# Shaping a nanobody against a Borrelia acylphosphatase

The target, acylphosphatase from Borrelia garinii subsp. bavariensis: MYKQQYFISGKVQGVGFRFFTEQIANNMKLKGFVKNLNDGRVEIVAFFNTNEQMKKFEKLLKNGNKYSNIENIEKKTLDENYPFQFNNFKIYY

The starting nanobody: DVQLQASGGGSVQAGGSLRLSCVASQNIEDFWSIGWYRQVPGSQRERVALIGSRKITYAGSVEGRFTISRDNAKNSIYLQMNNLKPEDSAVYYCRANKGRVYWGQGTQVTVSS

Predicted structure:
């Protein structure tokens, strides 16, 4: 089980990036969320069953949509004490 | 761990050219971004050129004069610097992101009038 938190900077708000992320995650049946932060970053939390699933998500996310450009990413592994669980993947506001 | 080795700095007269190189210890196709930053004493590092996930961006002050490129087979990026000006004098740093930020050691560029 891989639980990952991503903080993404660049041209990532106001360009359909959250919707794009949600489509990828739902097609892969991932659990978690994506949301815009007040500082202009996008936060993603996603749970993966395998390293291969995580790498596939990251590759698809990196390809991006036509209007976004990822310039920086901070990736953190969430430990077993992370208190939240998810049944689906949604955009949070 | 990602190691970045920058080279190609030097002294040149205004109007001249230099080419910087940065070799990464890992496959640069795995990076989220990779590029060049520069710093003059007493200032923060500023972005010069960046290869992002889909687009290359340049600082406005260097656009049209500097070109970033990459060679995935050599795990390298380059910065071709043309029509150099005294205000381009700085220490230039290679920077990569693979989930967190990695910096190379700097290479000095000095442009004299």
């Amino acid at each position: 089980m891989y639980k990952q938190q991503y903080f993404i900077s660049g041209k990532v708000q106001g360009v359909g990036f959250r919707f794009f992320t949600e489509q990828i995650a739902n097609n892969m049946k991932l659990k978690g969320f994506v949301k815009n932060l007040n500082d202009g970053r996008v936060e993603i939390v996603a749970f993966f069953n395998t390293n291969e699933q995580m790498k596939k998500f990251e590759k698809l996310l990196k390809n991006g949509n036509k209007y976004s450009n990822i310039e920086n990413i901070e990736k953190k592994t969430l430990d077993e004490n992370y208190p939240f669980q998810f049944n689906n993947f949604k955009i949070y506001y | 761990d990602v190691q970045l080795q920058a080279s190609g700095g030097g002294s040149v007269q205004a109007g001249g050219s230099l080419r910087l190189s940065c070799v990464a210890s890992q496959n640069i196709e795995d990076f989220w971004s990779i590029g060049w930053y520069r710093q003059v004493p007493g200032s923060q590092r500023e972005r010069v050129a960046l290869i992002g996930s889909r687009k290359i961006t340049y600082a406005g002050s260097v656009e049209g004069r500097f070109t970033i490129s990459r060679d995935n087979a050599k795990n390298s990026i380059y910065l071709q610097m043309n029509n150099l000006k005294p205000e381009d004098s700085a220490v230039y740093y290679c920077r990569a992101n693979k989930g967190r930020v990695y910096w190379g050691q700097g290479t000095q560029v000095t442009v004299s009038s």

The site centred on the target's N69–K75 strand, flanked by Y6 on another strand, S68 in a loop, and helical E58, K62 and N63. Numbering is sequential along each chain, without an antibody scheme. All structures and binding effects here are model predictions, which experiments might not bear out.

Each variant was made from the parent, the best design so far. Substituted residues belong to the nanobody, and their contact partners to the target.

## The rim and the central strand

The first variant was F31→L/R54→K/G99→F. The backbones of F31 and G99 had hydrogen-bonded to K62 and K75, respectively, while R54 had lain along N63–K66 and bonded to N69. The predicted interaction gained strength, and this variant became the parent. L31 kept the K62 bond, and K54 held only N63 and N69. F99 traded the backbone bond for packing against Y6, E58, I73 and K75. That added burial plausibly helped, though no substitution was tested alone.

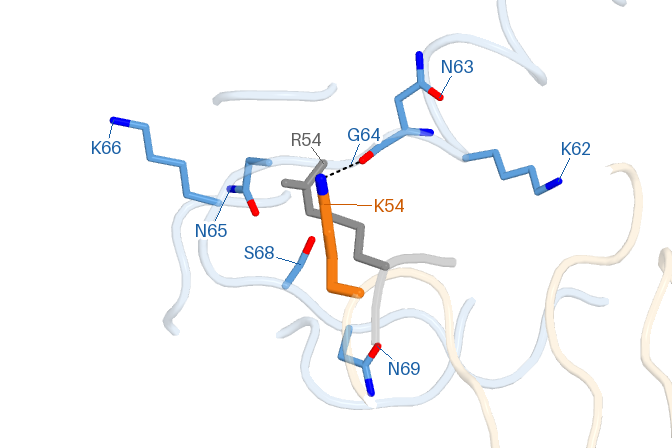
R54→K beside target residues K62–K66, S68 and N69, with the old side chain gray, the new one orange and the target blue. Throughout, dashed lines are the polar contacts of just the one model drawn; the text counts only contacts that most of the models share.

In L31→E/N97→L, L31 had offered its backbone to K62, and N97 had hydrogen-bonded to N72 and the I73 backbone. The variant looked like a far worse binder in the model. The nanobody docked differently, with L97 against K62 and I70, although E31 still bonded to K62. Leucine cannot replace an amide's hydrogen bonds, which may have freed CDR3 from the strand.

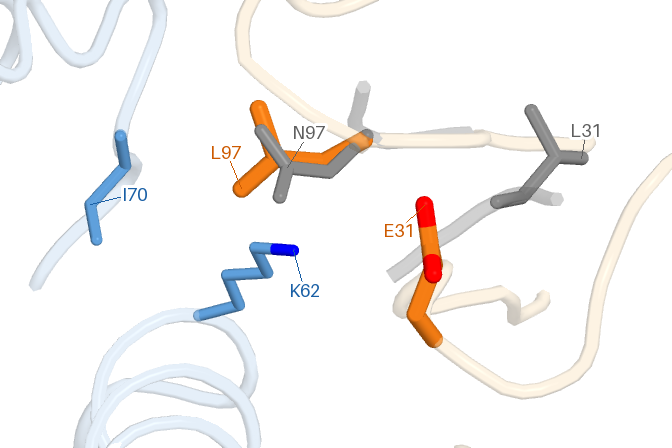
L31→E/N97→L near target K62 and I70, with the parent superposed on the new pose.

N97→T changed only that partner of N72 and I73. This variant was predicted to bind far less avidly than the parent. No reliable pose emerged. Threonine is polar but shorter and branched, so asparagine's reach and geometry probably mattered.

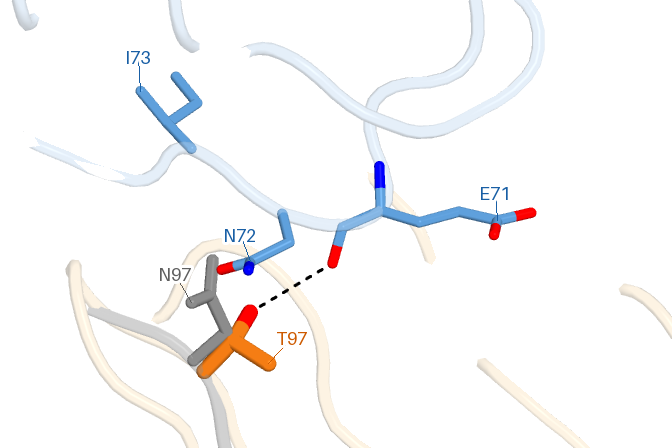
N97→T beside target E71, N72 and I73.

## CDR2 and the aromatic patch

G52→T/S53→T/F99→Y altered a glycine that grazed N69 and I70, a serine hydrogen-bonded to both, and the ring on the Y6 patch. The computed effect on binding was strongly negative. T52 contacted N69 and E71, and Y99 bonded to E58 and the K75 backbone. However, T53 lost the strand bonds and rested on K62, while K54 also switched partners. Branched side chains may have pushed CDR2 out of register.

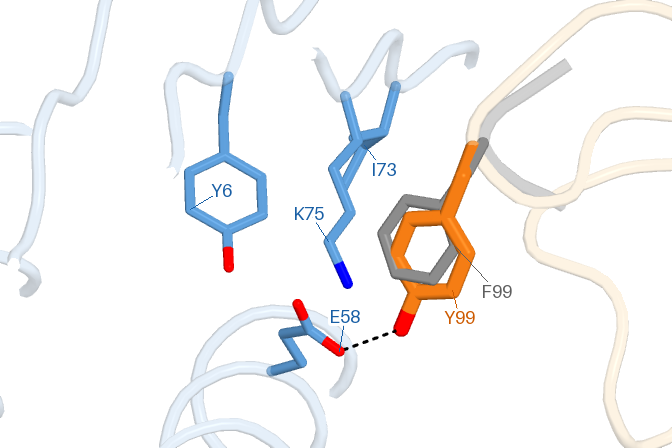
F99→Y among target Y6, E58, I73 and K75.

G52→L/S53→M/F99→L replaced the same residues, at N69 and I70 and on the Y6 patch. Predicted affinity declined sharply from the parent's. The model could not place the nanobody with confidence. Crowding in CDR2 and loss of the serine hydroxyl or the ring were all possible causes.

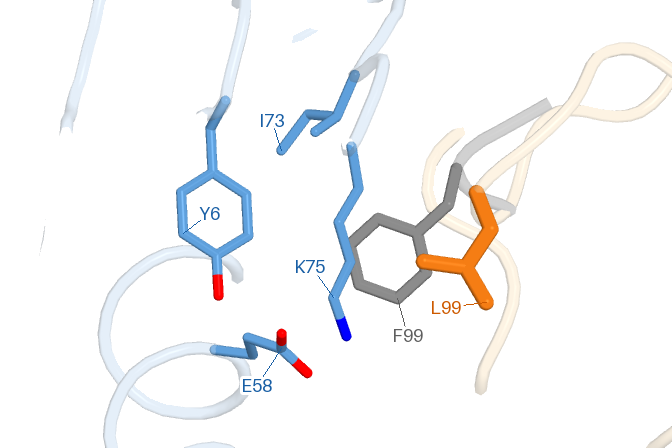
F99→L near target Y6, E58, I73 and K75, with the variant superposed on the parent's pose.

Next came E29→L/K54→T/F99→Y. E29 had bonded to K62 through its backbone, K54 had held N63 and N69, and F99 had covered the Y6 patch. Together, these seemed inconsequential for predicted binding, and the parent stayed. L29 kept the backbone bond, T54 bonded to S68 and N69, and Y99 again reached E58. Tyrosine thus appeared tolerable, pointing to CDR2 as the trouble in G52→T/S53→T/F99→Y.

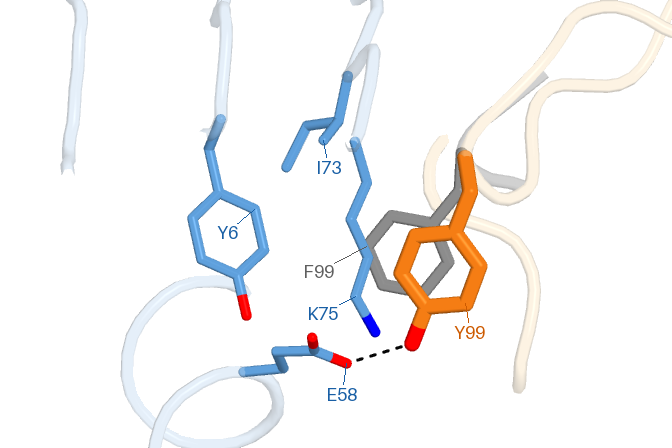
F99→Y with target Y6, E58, I73 and K75.

S53→A removed a hydroxyl that had bonded to the I70 backbone, beside the serine's own backbone bonds to N69 and I70. The modelled interaction lost much of its strength. No dependable pose was found. Alanine adds no bulk, so the hydroxyl itself probably anchored the loop.

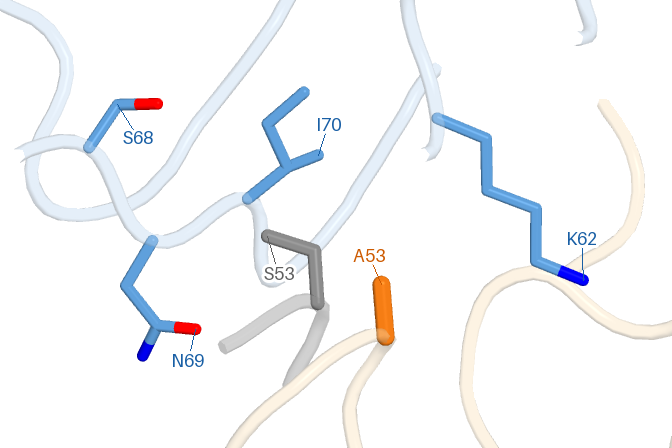
S53→A near target K62, S68, N69 and I70.

S33→N/S53→F changed that serine and another, S33, which had packed against E71 and bonded to its backbone. Computationally, this looked like a much poorer binder than the parent. Its placement was uncertain. Losing the S53 hydroxyl could have sufficed, leaving the effect of N33 unknown.

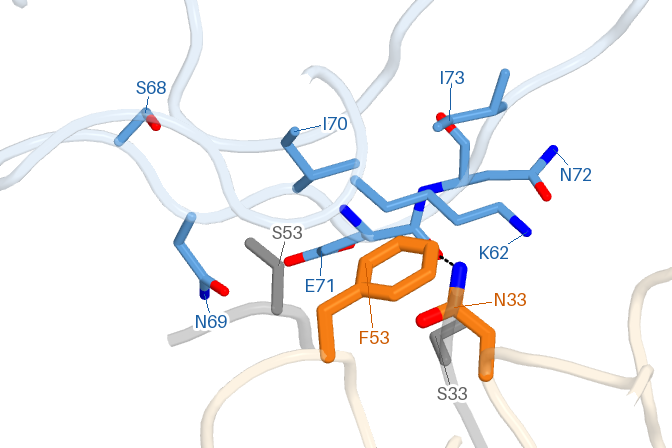
S33→N/S53→F along target S68–I73 and K62.

In L50→F/G52→F, L50 had leaned on E71, and G52 had just brushed N69 and I70. The variant was expected to bind much less avidly. It settled into no trustworthy pose, perhaps because the rings could not fit where CDR2 approached the strand.

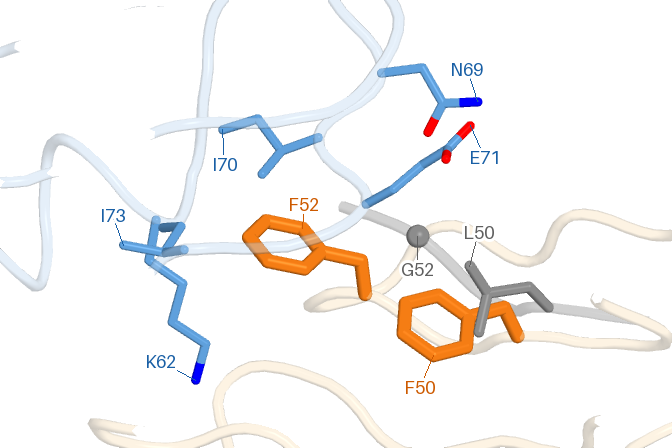
L50→F/G52→F near target N69, I70 and E71.

## The flanks of the strand

K55→R/N97→P/F99→Y involved K55, which had contacted N69 and sat near the like-charged target K11, along with N97 at N72 and I73 and F99 on its patch. The predicted effect was heavily negative. The complex could not be modelled reliably. Proline was the leading suspect, since it removes the amide and constrains the backbone.

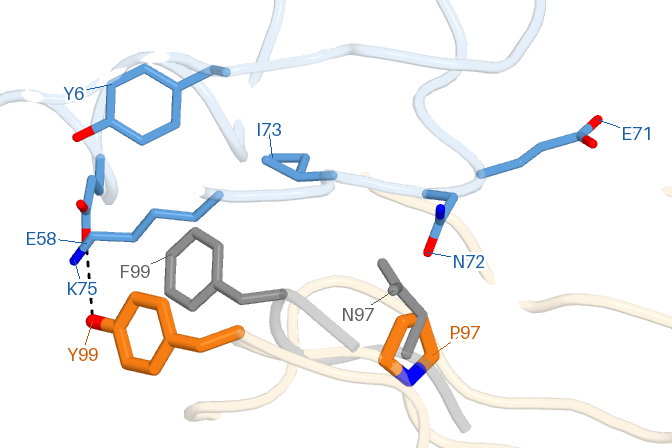
N97→P and F99→Y near target Y6, E58, E71–I73 and K75.

In W32→F/K54→S, the tryptophan had packed against E58, L61, K62, I70 and I73, and the lysine had bonded to N63 and N69. Computed affinity improved, making this the new parent. F32 touched only K62 and I73, S54 bonded to S68 and N69, and F99 gained a backbone bond to I73. The smaller ring may have let CDR3 settle against the strand, though the serine could also have contributed.

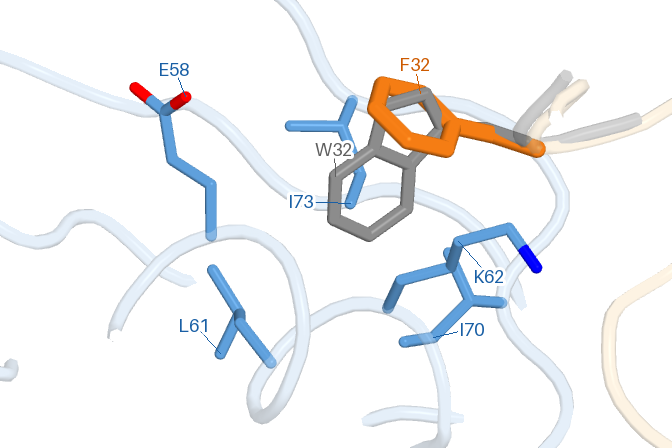
W32→F among target E58, L61, K62, I70 and I73.

K55→N/R95→Q/F99→T replaced K55 at N69, R95, which had hydrogen-bonded to N72, and F99 on its patch. The combination appeared highly unfavorable to predicted binding. No credible pose resulted. Shortening R95 or removing the ring could have outweighed any relief of repulsion from target K11.

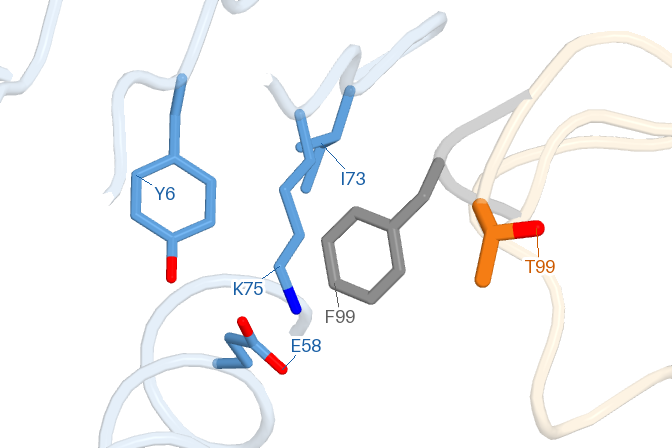
F99→T near target Y6, E58, I73 and K75, with the variant superposed on the parent's pose.

## CDR1 and its neighbours

E29→D shortened a residue whose backbone had bonded to K62. The predicted interaction kept the parent's strength, and the substitution was not carried forward. D29 made the same bond, as L29 had, suggesting that the side chain mattered little.

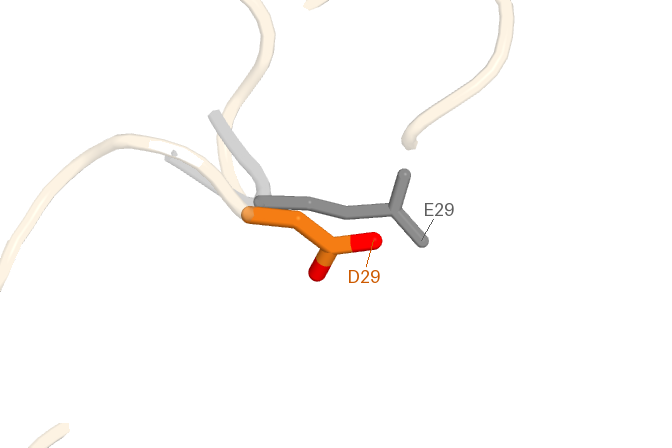
E29→D, with no target residue close enough to be drawn.

F32→V replaced the ring resting on K62 and I73. This looked like a better binder in the model and became the parent. V32 packed against N72 and I73, F99's backbone bond moved from I73 to K75, and S54 lost its side-chain bond to N69. A compact hydrophobic group apparently suited the strand better than a ring reaching toward the helix.

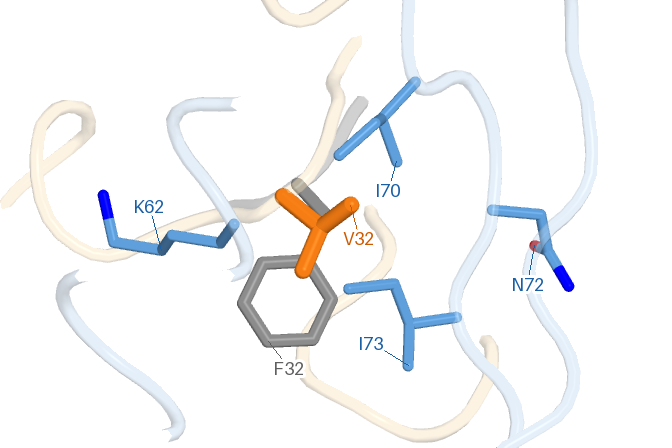
F32→V near target K62, I70, N72 and I73.

S33→D/G52→R changed the serine on E71 and the glycine skimming N69 and I70. The variant was predicted to bind far less avidly. The model found no convincing arrangement. Aspartate may have repelled E71, and arginine may have crowded the strand.

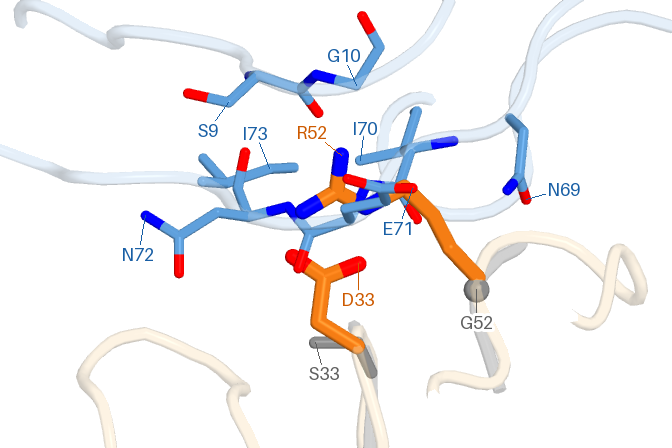
S33→D/G52→R near target S9, G10 and N69–I73, with the variant superposed on the parent's pose.

S33→K/S53→Q replaced the serines bonded to the E71 and I70 backbones. The computed effect was strongly negative. The pose was again unresolved. Although lysine could in principle pair with E71, long side chains probably could not reproduce these short-range bonds.

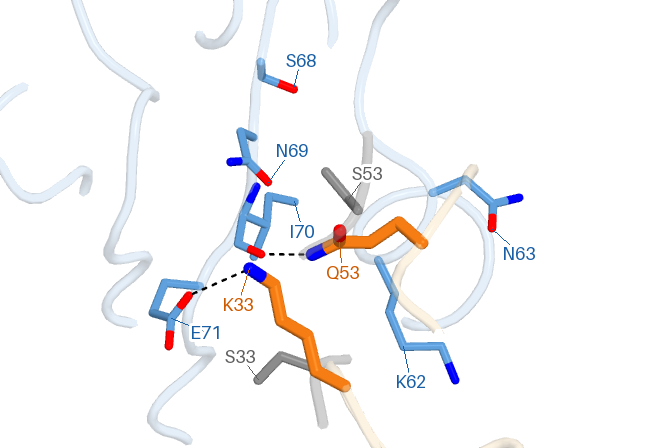
S33→K/S53→Q near target K62, N63 and S68–E71.

## The whole interface

The best design was the F32→V variant, carrying F31→L/W32→V/R54→S/G99→F relative to the start. It was predicted to bind far better than the starting nanobody, with a confidently modelled interface.

Its sequence: DVQLQASGGGSVQAGGSLRLSCVASQNIEDLVSIGWYRQVPGSQRERVALIGSSKITYAGSVEGRFTISRDNAKNSIYLQMNNLKPEDSAVYYCRANKFRVYWGQGTQVTVSS

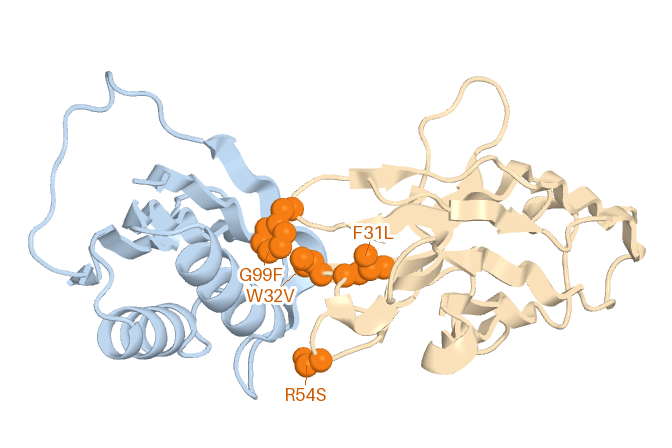
The final complex, with the target pale blue, the nanobody pale orange and side chains that differ from the start as orange spheres.

The predictions favor a binder that follows the target's N69–K75 strand closely, hydrogen-bonding to its exposed backbone. The clearest needs are nanobody S53, whose hydroxyl meets I70, and N97, whose amide bridges N72 and I73. Position 32 does best with a compact hydrophobic side chain. An aromatic residue at 99 appears to suit the Y6/E58/I73/K75 patch, and a small polar one fits at 54, although neither was tested alone. Position 29 seems permissive.

The remaining support comes from nanobody S33, L50 and the R47 salt bridge at target E71, K55 at N69, and R95 at N72. R47 was never varied, and the others changed only in combinations, so keeping them is a precaution. The predictions argue against replacing S53 or N97 and, less directly, against adding bulk at G52 or S33, where the loops run close to the strand.